# Recognizing an extended strand of CheW with a minibinder

An extended stretch of protein poses a double problem for a partner: its backbone needs hydrogen bonds, while its side chains, some oily and some polar, need suitable neighbors. The site on the chemotaxis protein CheW from Eubacteriales combines such a stretch with an adjoining patch of aliphatic residues. The binder is an 83-residue miniprotein.

Target sequence: MGSSINDVNILIDNTSPEEIENKYLTFFCDEQLFGISIAHVVQIVGMQKITAIPESPDYMKGIINLRGNIIPVIDTRVRLKKHQITYDERTCIIISTIGDLTTGLIVDGVDEVINVEKGVIIPTPKSATDTANQYVSGVVTLGNKTILIMDIQKMFTKSEIEQISQ

Starting binder: GRRYEIKPSSNAIVTIRIKFSKKVDPDKIIEAVEEVLEKNGQTVIESKRLSKYSVKIIVFQRKPIDKKLAEKLLEVTEEILNQ

Predicted starting complex, target first:
Amino acid sequence: MGSSINDVNILIDNTSPEEIENKYLTFFCDEQLFGISIAHVVQIVGMQKITAIPESPDYMKGIINLRGNIIPVIDTRVRLKKHQITYDERTCIIISTIGDLTTGLIVDGVDEVINVEKGVIIPTPKSATDTANQYVSGVVTLGNKTILIMDIQKMFTKSEIEQISQ
Amino acid sequence: GRRYEIKPSSNAIVTIRIKFSKKVDPDKIIEAVEEVLEKNGQTVIESKRLSKYSVKIIVFQRKPIDKKLAEKLLEVTEEILNQ
């Protein structure tokens, strides 16, 4: 039954993939709400010193050094052809994985973690002309919020992915 | 005895498992632990009774859970057990 008074054990451990498969981290970009699967999210950090890569596209802000790991980061606003803003205290970098690669998305701010069943996500049309639709795999309406489900792999070009994977 | 362990994290999502030896309402432990987590900048995703003597809380780490926070979770749990 119990032993002595105040016998408490706390274990903080990794969460199984099955427990998080329908969970999404929401974030803001130009007042639009986006979601990405939290299964791919490694960490959220505040803005770091970014080392620019010469001759890179404007959305490829450069690389950061996070505890010895060199991580390329893109600016989500610039990638989506939105107005650039000055980074502030809410601005953060979502560190995520694409296969074996670690990448970063600079976003206006993170919002919350939501549960979204796959059957609720409405696929986006392939021929849509909105720039954001190139990077979006589906749409969810949750209450009065519309959340664009982002495919983070689409935020990087084939060339960029190939260069990072070397 | 009293203790905690923080395993290395490969993802922003972690599971906190709390086992205790005294019969109490596990929901009281959950409520207290959730309050400490939220107050310390963490986001609780899900909480669940596992048994009369254990609970589970799934947390999105907005920043890594450190020893200081783990000690607070231990303290608040012990406070509930001593009521």

All structures here are computed, and every effect on binding is a prediction drawn from the modelled interface, not a measurement.

Binder strands 1 and 2 pair with the CheW strand that runs from D7 to N14, while strands 3 and 4 face the adjoining surface. Each candidate is compared with the reference, the best design so far, and its swaps carry forward only if it becomes the new reference. Residues belong to the binder unless assigned to CheW or the target.

## 1. Y4K, R17Q and L81D

With Y4K, R17Q and L81D, predicted affinity is far lower. In the reference, Y4 on strand 1 lies against target I10, R17 on strand 2 pairs its backbone with target L11, and L81 on helix 2 grazes target N6 and V8. The candidate cannot be placed reliably, so its contacts are unknown. Putting charges at two largely nonpolar positions may disturb the interface or the fold.

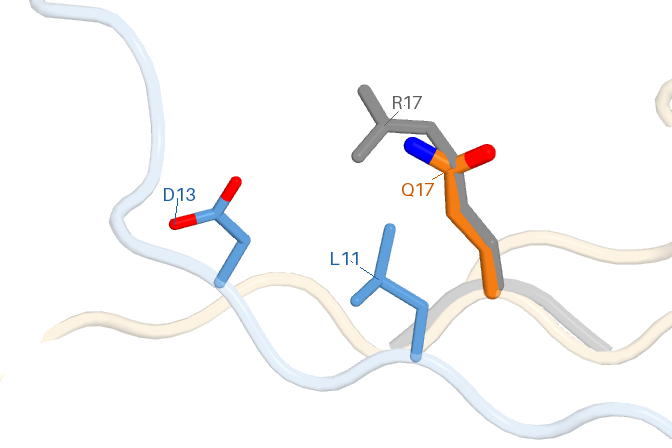
R17Q near target L11 and D13, with the old side chain in gray, the new one in orange and target residues in blue. These views use one predicted model apiece and draw its polar contacts as dashes; only those that persist from model to model count as bonds in the text.

## 2. I6L, R17Q and L74I

I6L, R17Q and L74I give a poorer predicted binder. Position 6 on strand 1 still meets target I12, position 74 on helix 2 still covers target V8 and I10, and Q17 keeps its backbone pairing. Nearby, P8 loses its hydrogen bond to target N14, while V14 gains contact with target D13. These small shifts do not clearly explain the decline.

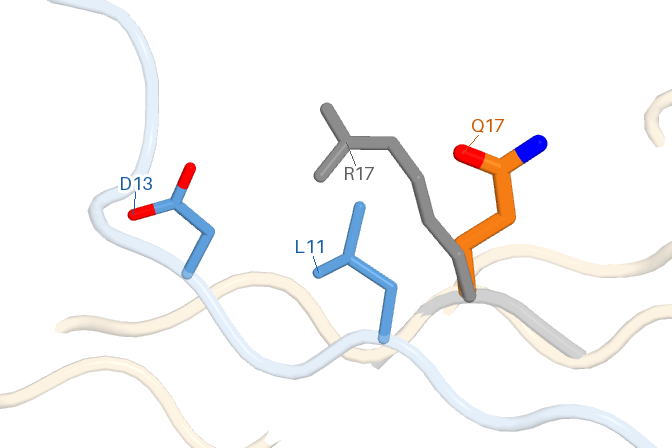
R17Q beside target L11 and D13.

## 3. I18K, I45M and L81F

The candidate carrying I18K, I45M and L81F comes out far behind in the prediction, with no dependable bound arrangement. Beforehand, I18 on strand 2 rests on target I10, and I45 on strand 3 meets target K23 and V113. Burying a lysine against an isoleucine is a plausible cost, though the methionine or the bulkier ring at peripheral position 81 could contribute.

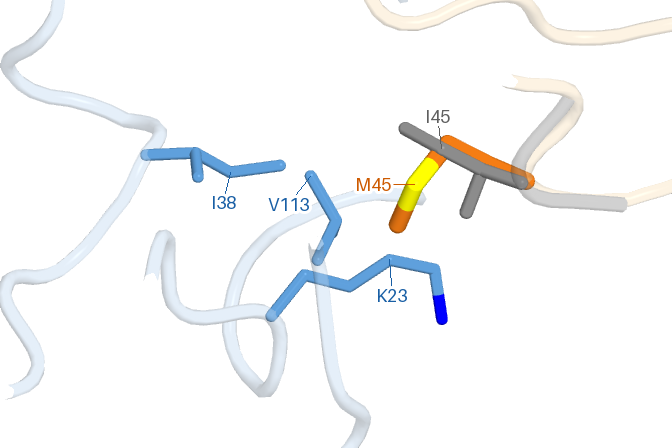
I45M laid onto the earlier design's pose, with target K23, I38 and V113.

## 4. G1Y, I58T and L81I

G1Y, I58T and L81I leave predicted affinity about the same. Position 1 finds no lasting partner as either residue. On strand 4, I58 lies against target T15 and E19, whereas the smaller threonine only brushes the former. I81 settles against target N6, and K7 gains a salt bridge to target D13. The gains and losses may be minor, or may cancel.

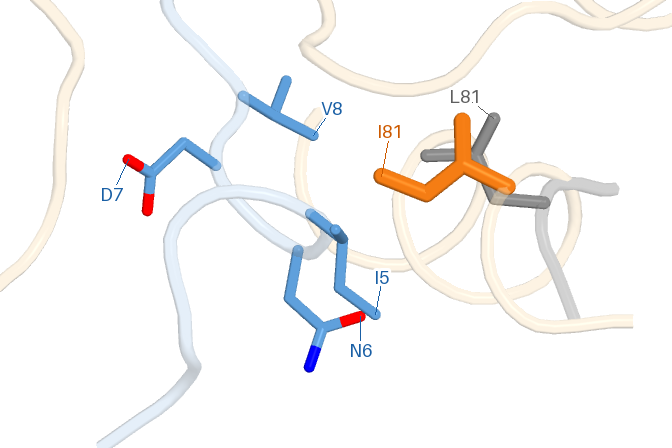
L81I beside target I5, N6, D7 and V8.

## 5. T15H, S21Y and R62L

A design with T15H, S21Y and R62L is expected to be a much weaker binder. In the reference, binder T15 on strand 2 hydrogen-bonds to target D13 and T15, loop residue S21 bonds to the backbone of target D7, and R62 only skirts the site. No trustworthy complex emerges after the swaps. Rings may fit poorly where small hydroxyl side chains sat, but their effects cannot be separated.

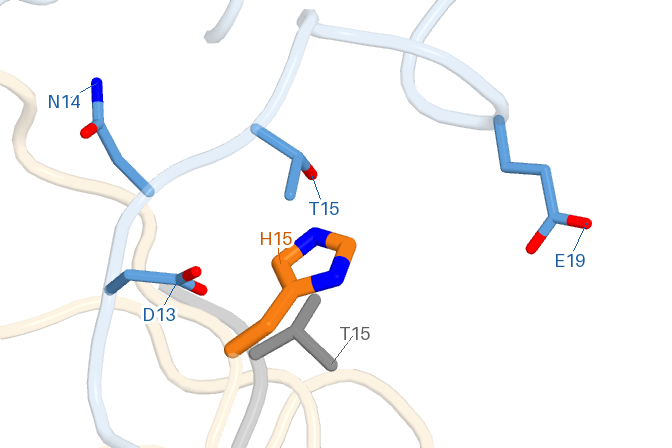
Binder swap T15H among target D13, N14, T15 and E19.

## 6. S9L and R17I

With S9L and R17I, predicted affinity is higher, and this candidate becomes the reference. Loop residue S9 hardly reaches target N14, whereas leucine lies against target I12 and D13. I17 keeps the backbone bond to target L11. Added nonpolar burial and isoleucine's preference for strands are both reasonable explanations, and the gain comes even though F60 loses touch with target V41.

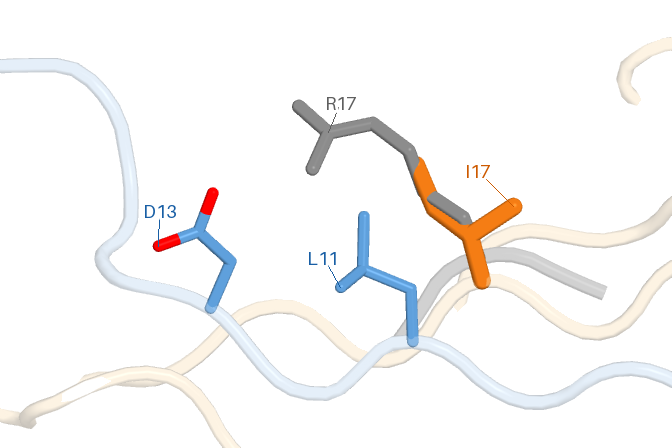
R17I beside target L11 and D13.

## 7. R3H, K7R and S21N

R3H, K7R and S21N make a better predicted binder, and all are carried forward. In the loop after strand 1, R7 retains lysine's contacts with target L11, I12 and D13 and adds a salt bridge to that aspartate. H3 preserves backbone pairing with target I10, while N21 trades hydrogen bonds to target D7 for simple contact. Arginine's flat guanidinium group suits a carboxylate, making the bridge a likely contributor, although it is not tested alone.

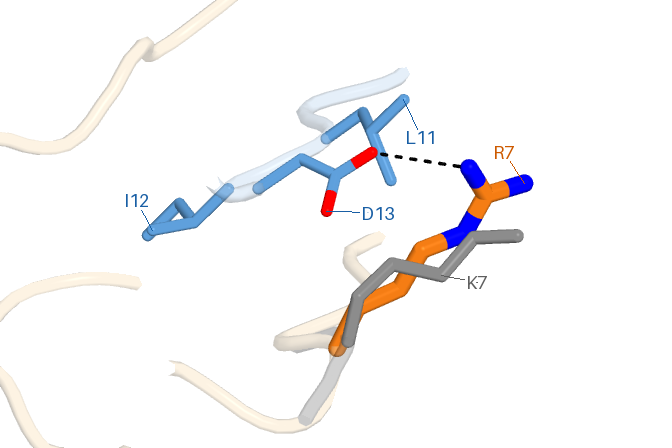
K7R with target L11, I12 and D13.

## 8. S10T, N11H and I13V

The combination of S10T, N11H and I13V comes out ahead in the prediction and becomes the reference. T10 keeps serine's hydrogen bonds to target N14. Its loop neighbor H11 gives up asparagine's bonds to the backbone of target I38, A39 and V41, instead bonding through its own backbone to target N14. On strand 2, V13 loses target V113, stays against target T15, I20 and I38, and gains backbone pairing with that threonine. Together the swaps may seat this turn more neatly around the end of CheW's strand.

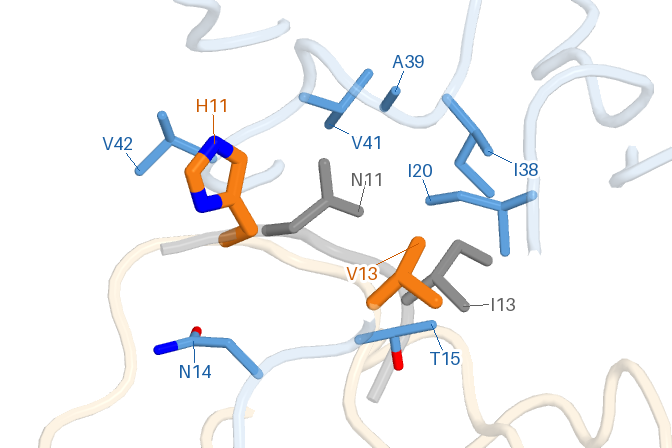
N11H and I13V among target N14, T15, I20, I38, A39, V41 and V42.

## 9. A12P and D66T

Predicted affinity is lower with A12P and D66T. Loop residue A12 pairs its backbone with target V41 and V42; proline, which has no amide hydrogen, merely leans on the latter. F60 also loses contact with target L25 and V113. Since loop position 66 has no steady partner before or after, the broken pairing is the likelier cause.

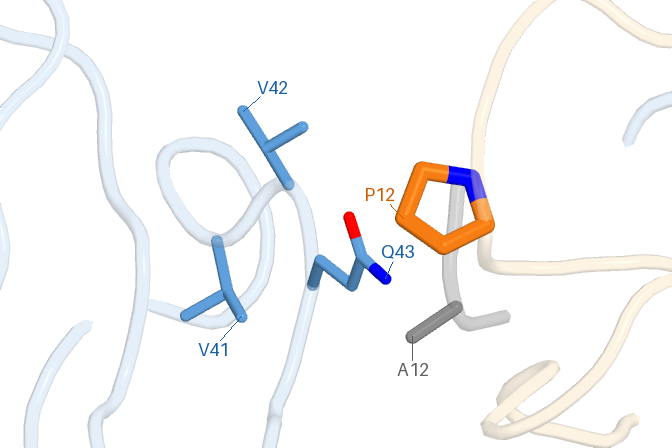
A12P beside target V41, V42 and Q43.

## 10. P8Y and F60Y

P8Y and F60Y yield a far poorer predicted binder. Y8 maintains the backbone bond to target N14. On strand 4, F60 nestles among target L25, I38, V41, I44 and V113, but tyrosine no longer reaches target L25 or V41. Its hydroxyl may be costly in such oily surroundings, though removing proline's constraint on the loop could also matter.

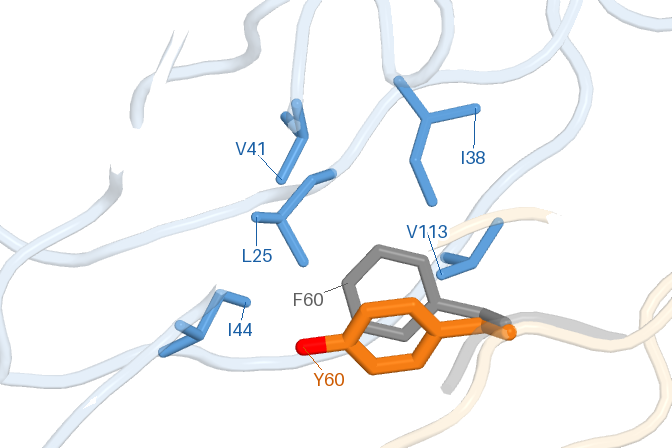
F60Y among target L25, I38, V41, I44 and V113.

## 11. R7P, I58L and R62M

With R7P, I58L and R62M, the design is expected to bind more weakly. P7 forfeits the salt bridge to target D13 and the backbone bond to target I12, and nearby E5 comes unpaired from target I10 and I12. L58 still meets target T15, and M62 stays peripheral. The pattern suggests that proline loosens strand 1 from CheW.

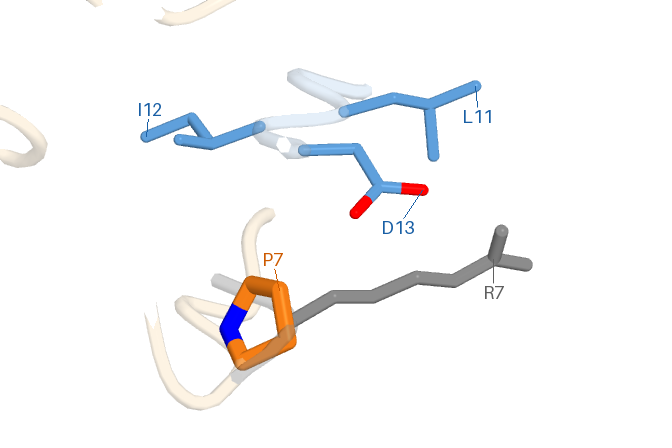
R7P with target L11, I12 and D13.

## 12. F20W, V76A and I80V

F20W, V76A and I80V finish about level with the reference in the prediction. On strand 2, F20 grazes target D7, and the larger tryptophan only skims target D7 and V8. Positions 76 and 80 on helix 2 make no sustained contact with CheW in either form, which may explain why smaller side chains are tolerated.

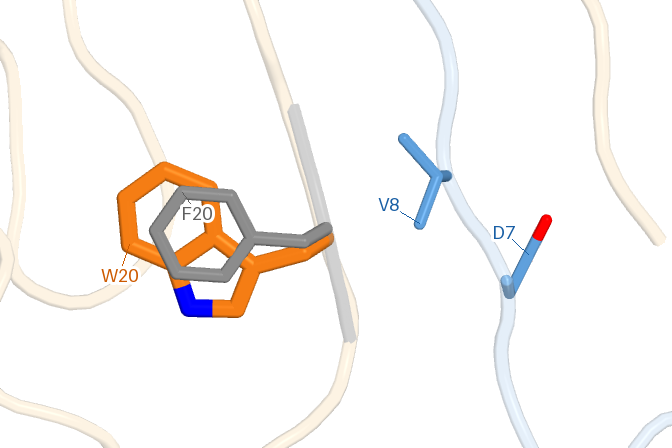
F20W beside target D7 and V8.

## 13. F20W, L73M and E75D

Predicted affinity is essentially unchanged by F20W, L73M and E75D. W20 again stays at the margin. On helix 2, M73 adds a glancing contact with target I12 to leucine's with target I10, and position 75 remains unengaged. K22 picks up contacts with target S4 and N6, without evident benefit.

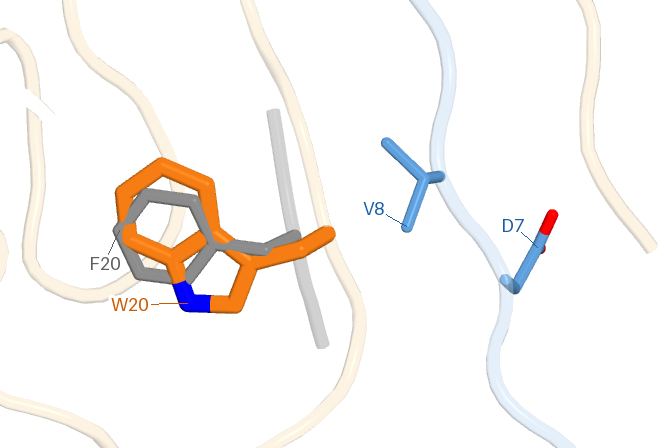
F20W in this candidate, with target D7 and V8.

## 14. T10P, N21D and L73M

The candidate with T10P, N21D and L73M falls behind in the prediction. Proline removes threonine's hydrogen bonds to target N14, and P8 loses its bond to the same residue. D21 gains bonds to the backbone of target D7, while M73 remains marginal, as in candidate 13. Disruption around target N14 is the most plausible reading.

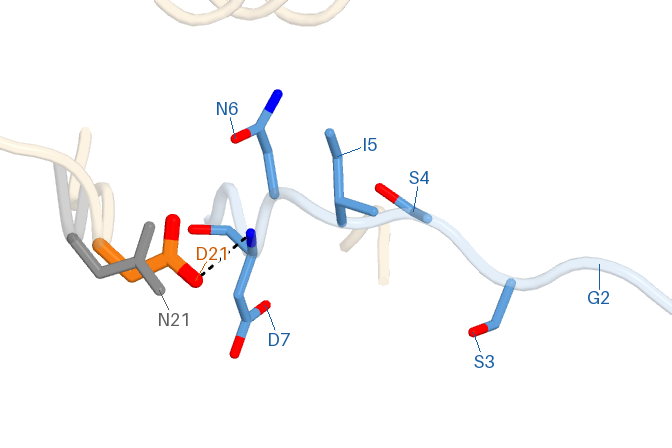
N21D beside the target segment from G2 to D7.

## 15. N21D, F60L and L74F

N21D, F60L and L74F produce a roughly equivalent predicted binder. L60 holds target I44 and V113 but relinquishes target L25, I38 and V41. F74 covers target V8 and I10 as leucine does. D21 bonds to the backbone of target D7, at the price of bringing like charges together, and E46 gains a salt bridge to target K23. Either full coverage by position 60 is dispensable or the other changes compensate.

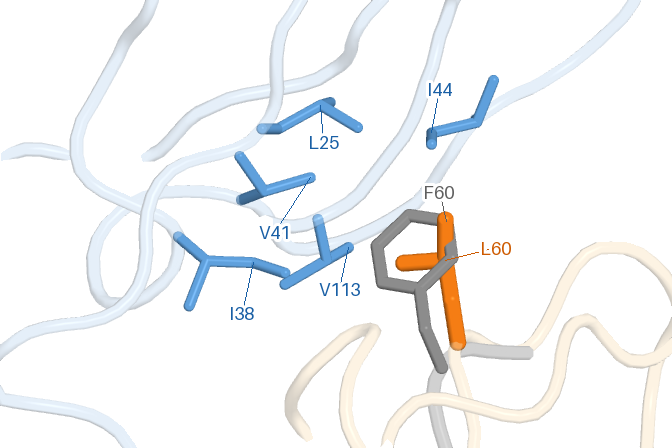
F60L among target L25, I38, V41, I44 and V113.

## 16. L9Q, R62P and L73A

L9Q, R62P and L73A lower the predicted affinity. Where L9 sits firmly against target I12 and D13, polar glutamine only brushes target I12 and N14. Loop residue P62 gains a backbone bond to target I44, and A73 stays at the fringe. Taken with candidate 6, this suggests that a nonpolar side chain is useful at position 9, although neither candidate isolates it.

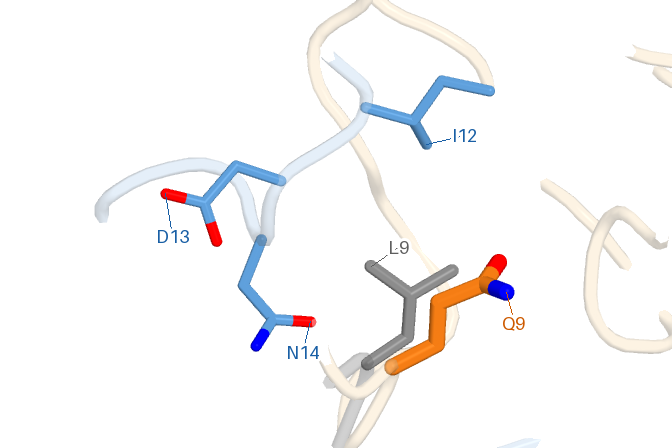
L9Q with target I12, D13 and N14.

## 17. R7Q, T15I and F20M

R7Q, T15I and F20M are expected to make a much weaker binder. Neutral Q7 keeps its backbone pairing but loses the salt bridge to target D13 and the contact with target L11. I15 stays paired with target D13 but no longer hydrogen-bonds to target T15, from which binder V14 and I58 also disengage. M20 remains peripheral. The loss of polar partners for target D13 and T15 probably accounts for much of the drop.

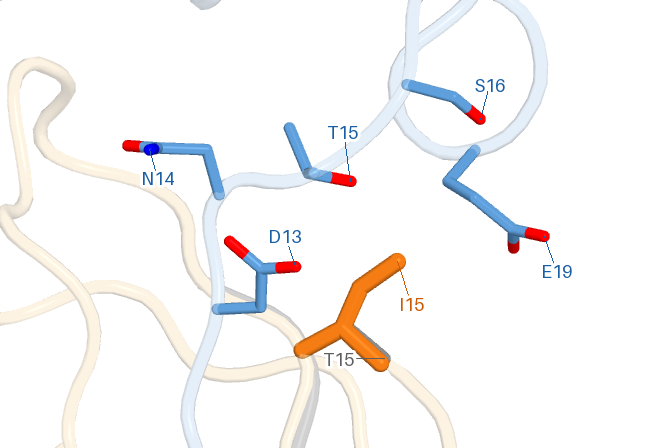
Binder swap T15I among target D13, N14, T15, S16 and E19.

## 18. R2E, F60I and L74K

With R2E, F60I and L74K, the candidate comes out far behind in the prediction. E2 on strand 1 loses a faint contact with target V8, I60 retains only target I38 and V113, and K74 keeps target V8 but leaves target I10. Reduced coverage at position 60 is tolerated in candidate 15, so isoleucine's different branching or lysine's charge beside nonpolar residues may matter more.

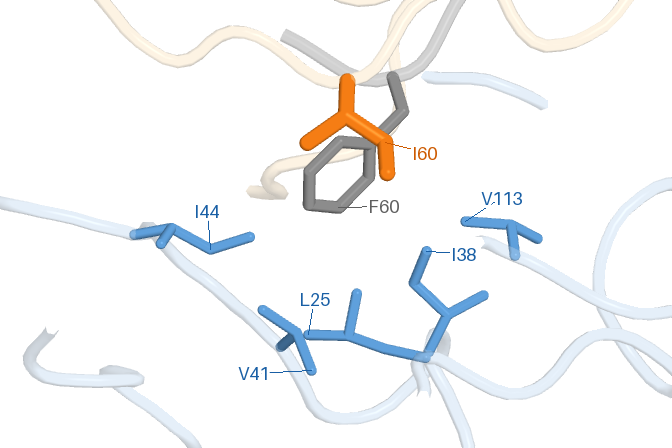
F60I among target L25, I38, V41, I44 and V113.

## The resulting design

The best design overall is candidate 8, which accumulates R3H, K7R, S9L, S10T, N11H, I13V, R17I and S21N. It is a far better predicted binder than the start, and its interface is modelled with confidence.

Final binder: GRHYEIRPLTHAVVTIIIKFNKKVDPDKIIEAVEEVLEKNGQTVIESKRLSKYSVKIIVFQRKPIDKKLAEKLLEVTEEILNQ

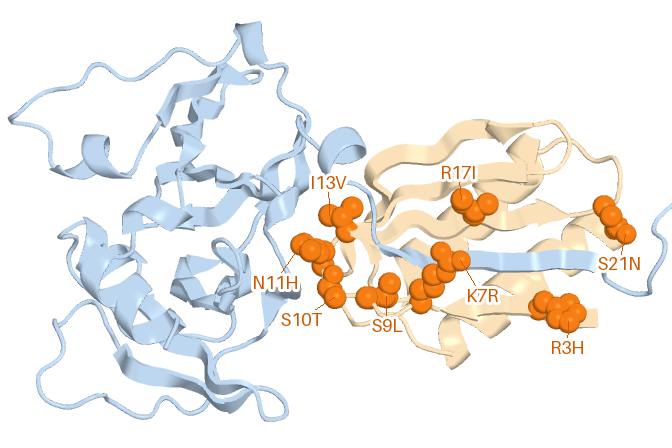
The whole final complex, with CheW in pale blue, the binder in pale orange and side chains that differ from the start as orange spheres.

## What CheW asks of a binder

The predictions favor a binder that flanks CheW's strand with backbone hydrogen bonds, from positions 3, 5 and 7 on one side and 13, 15, 17 and 19 on the other, while A12 pairs with target V41 and V42. Because the swaps come in groups, side-chain preferences are inferences. The polar end of the target strand appears best served by arginine at 7 for target D13, a small hydroxyl residue at 10 for target N14, and threonine at 15 for target T15.

Around these bonds, the predictions favor nonpolar cover: leucine at 9 over target I12, valine at 13 against target I20 and I38, isoleucine at 18 on target I10, and leucine or phenylalanine at 74 over target V8 and I10. Phenylalanine at 60 spans the aliphatic patch, with leucine tolerated in one combination. Positions 1, 20, 75, 76 and 80 appear more forgiving.

The changes to avoid are those that accompany poorer predictions: proline at 7, 10 or 12, lysine at 18 or 74, tyrosine or isoleucine at 60, glutamine at 7, 9 or 17, and a bulkier residue without a hydroxyl at 15.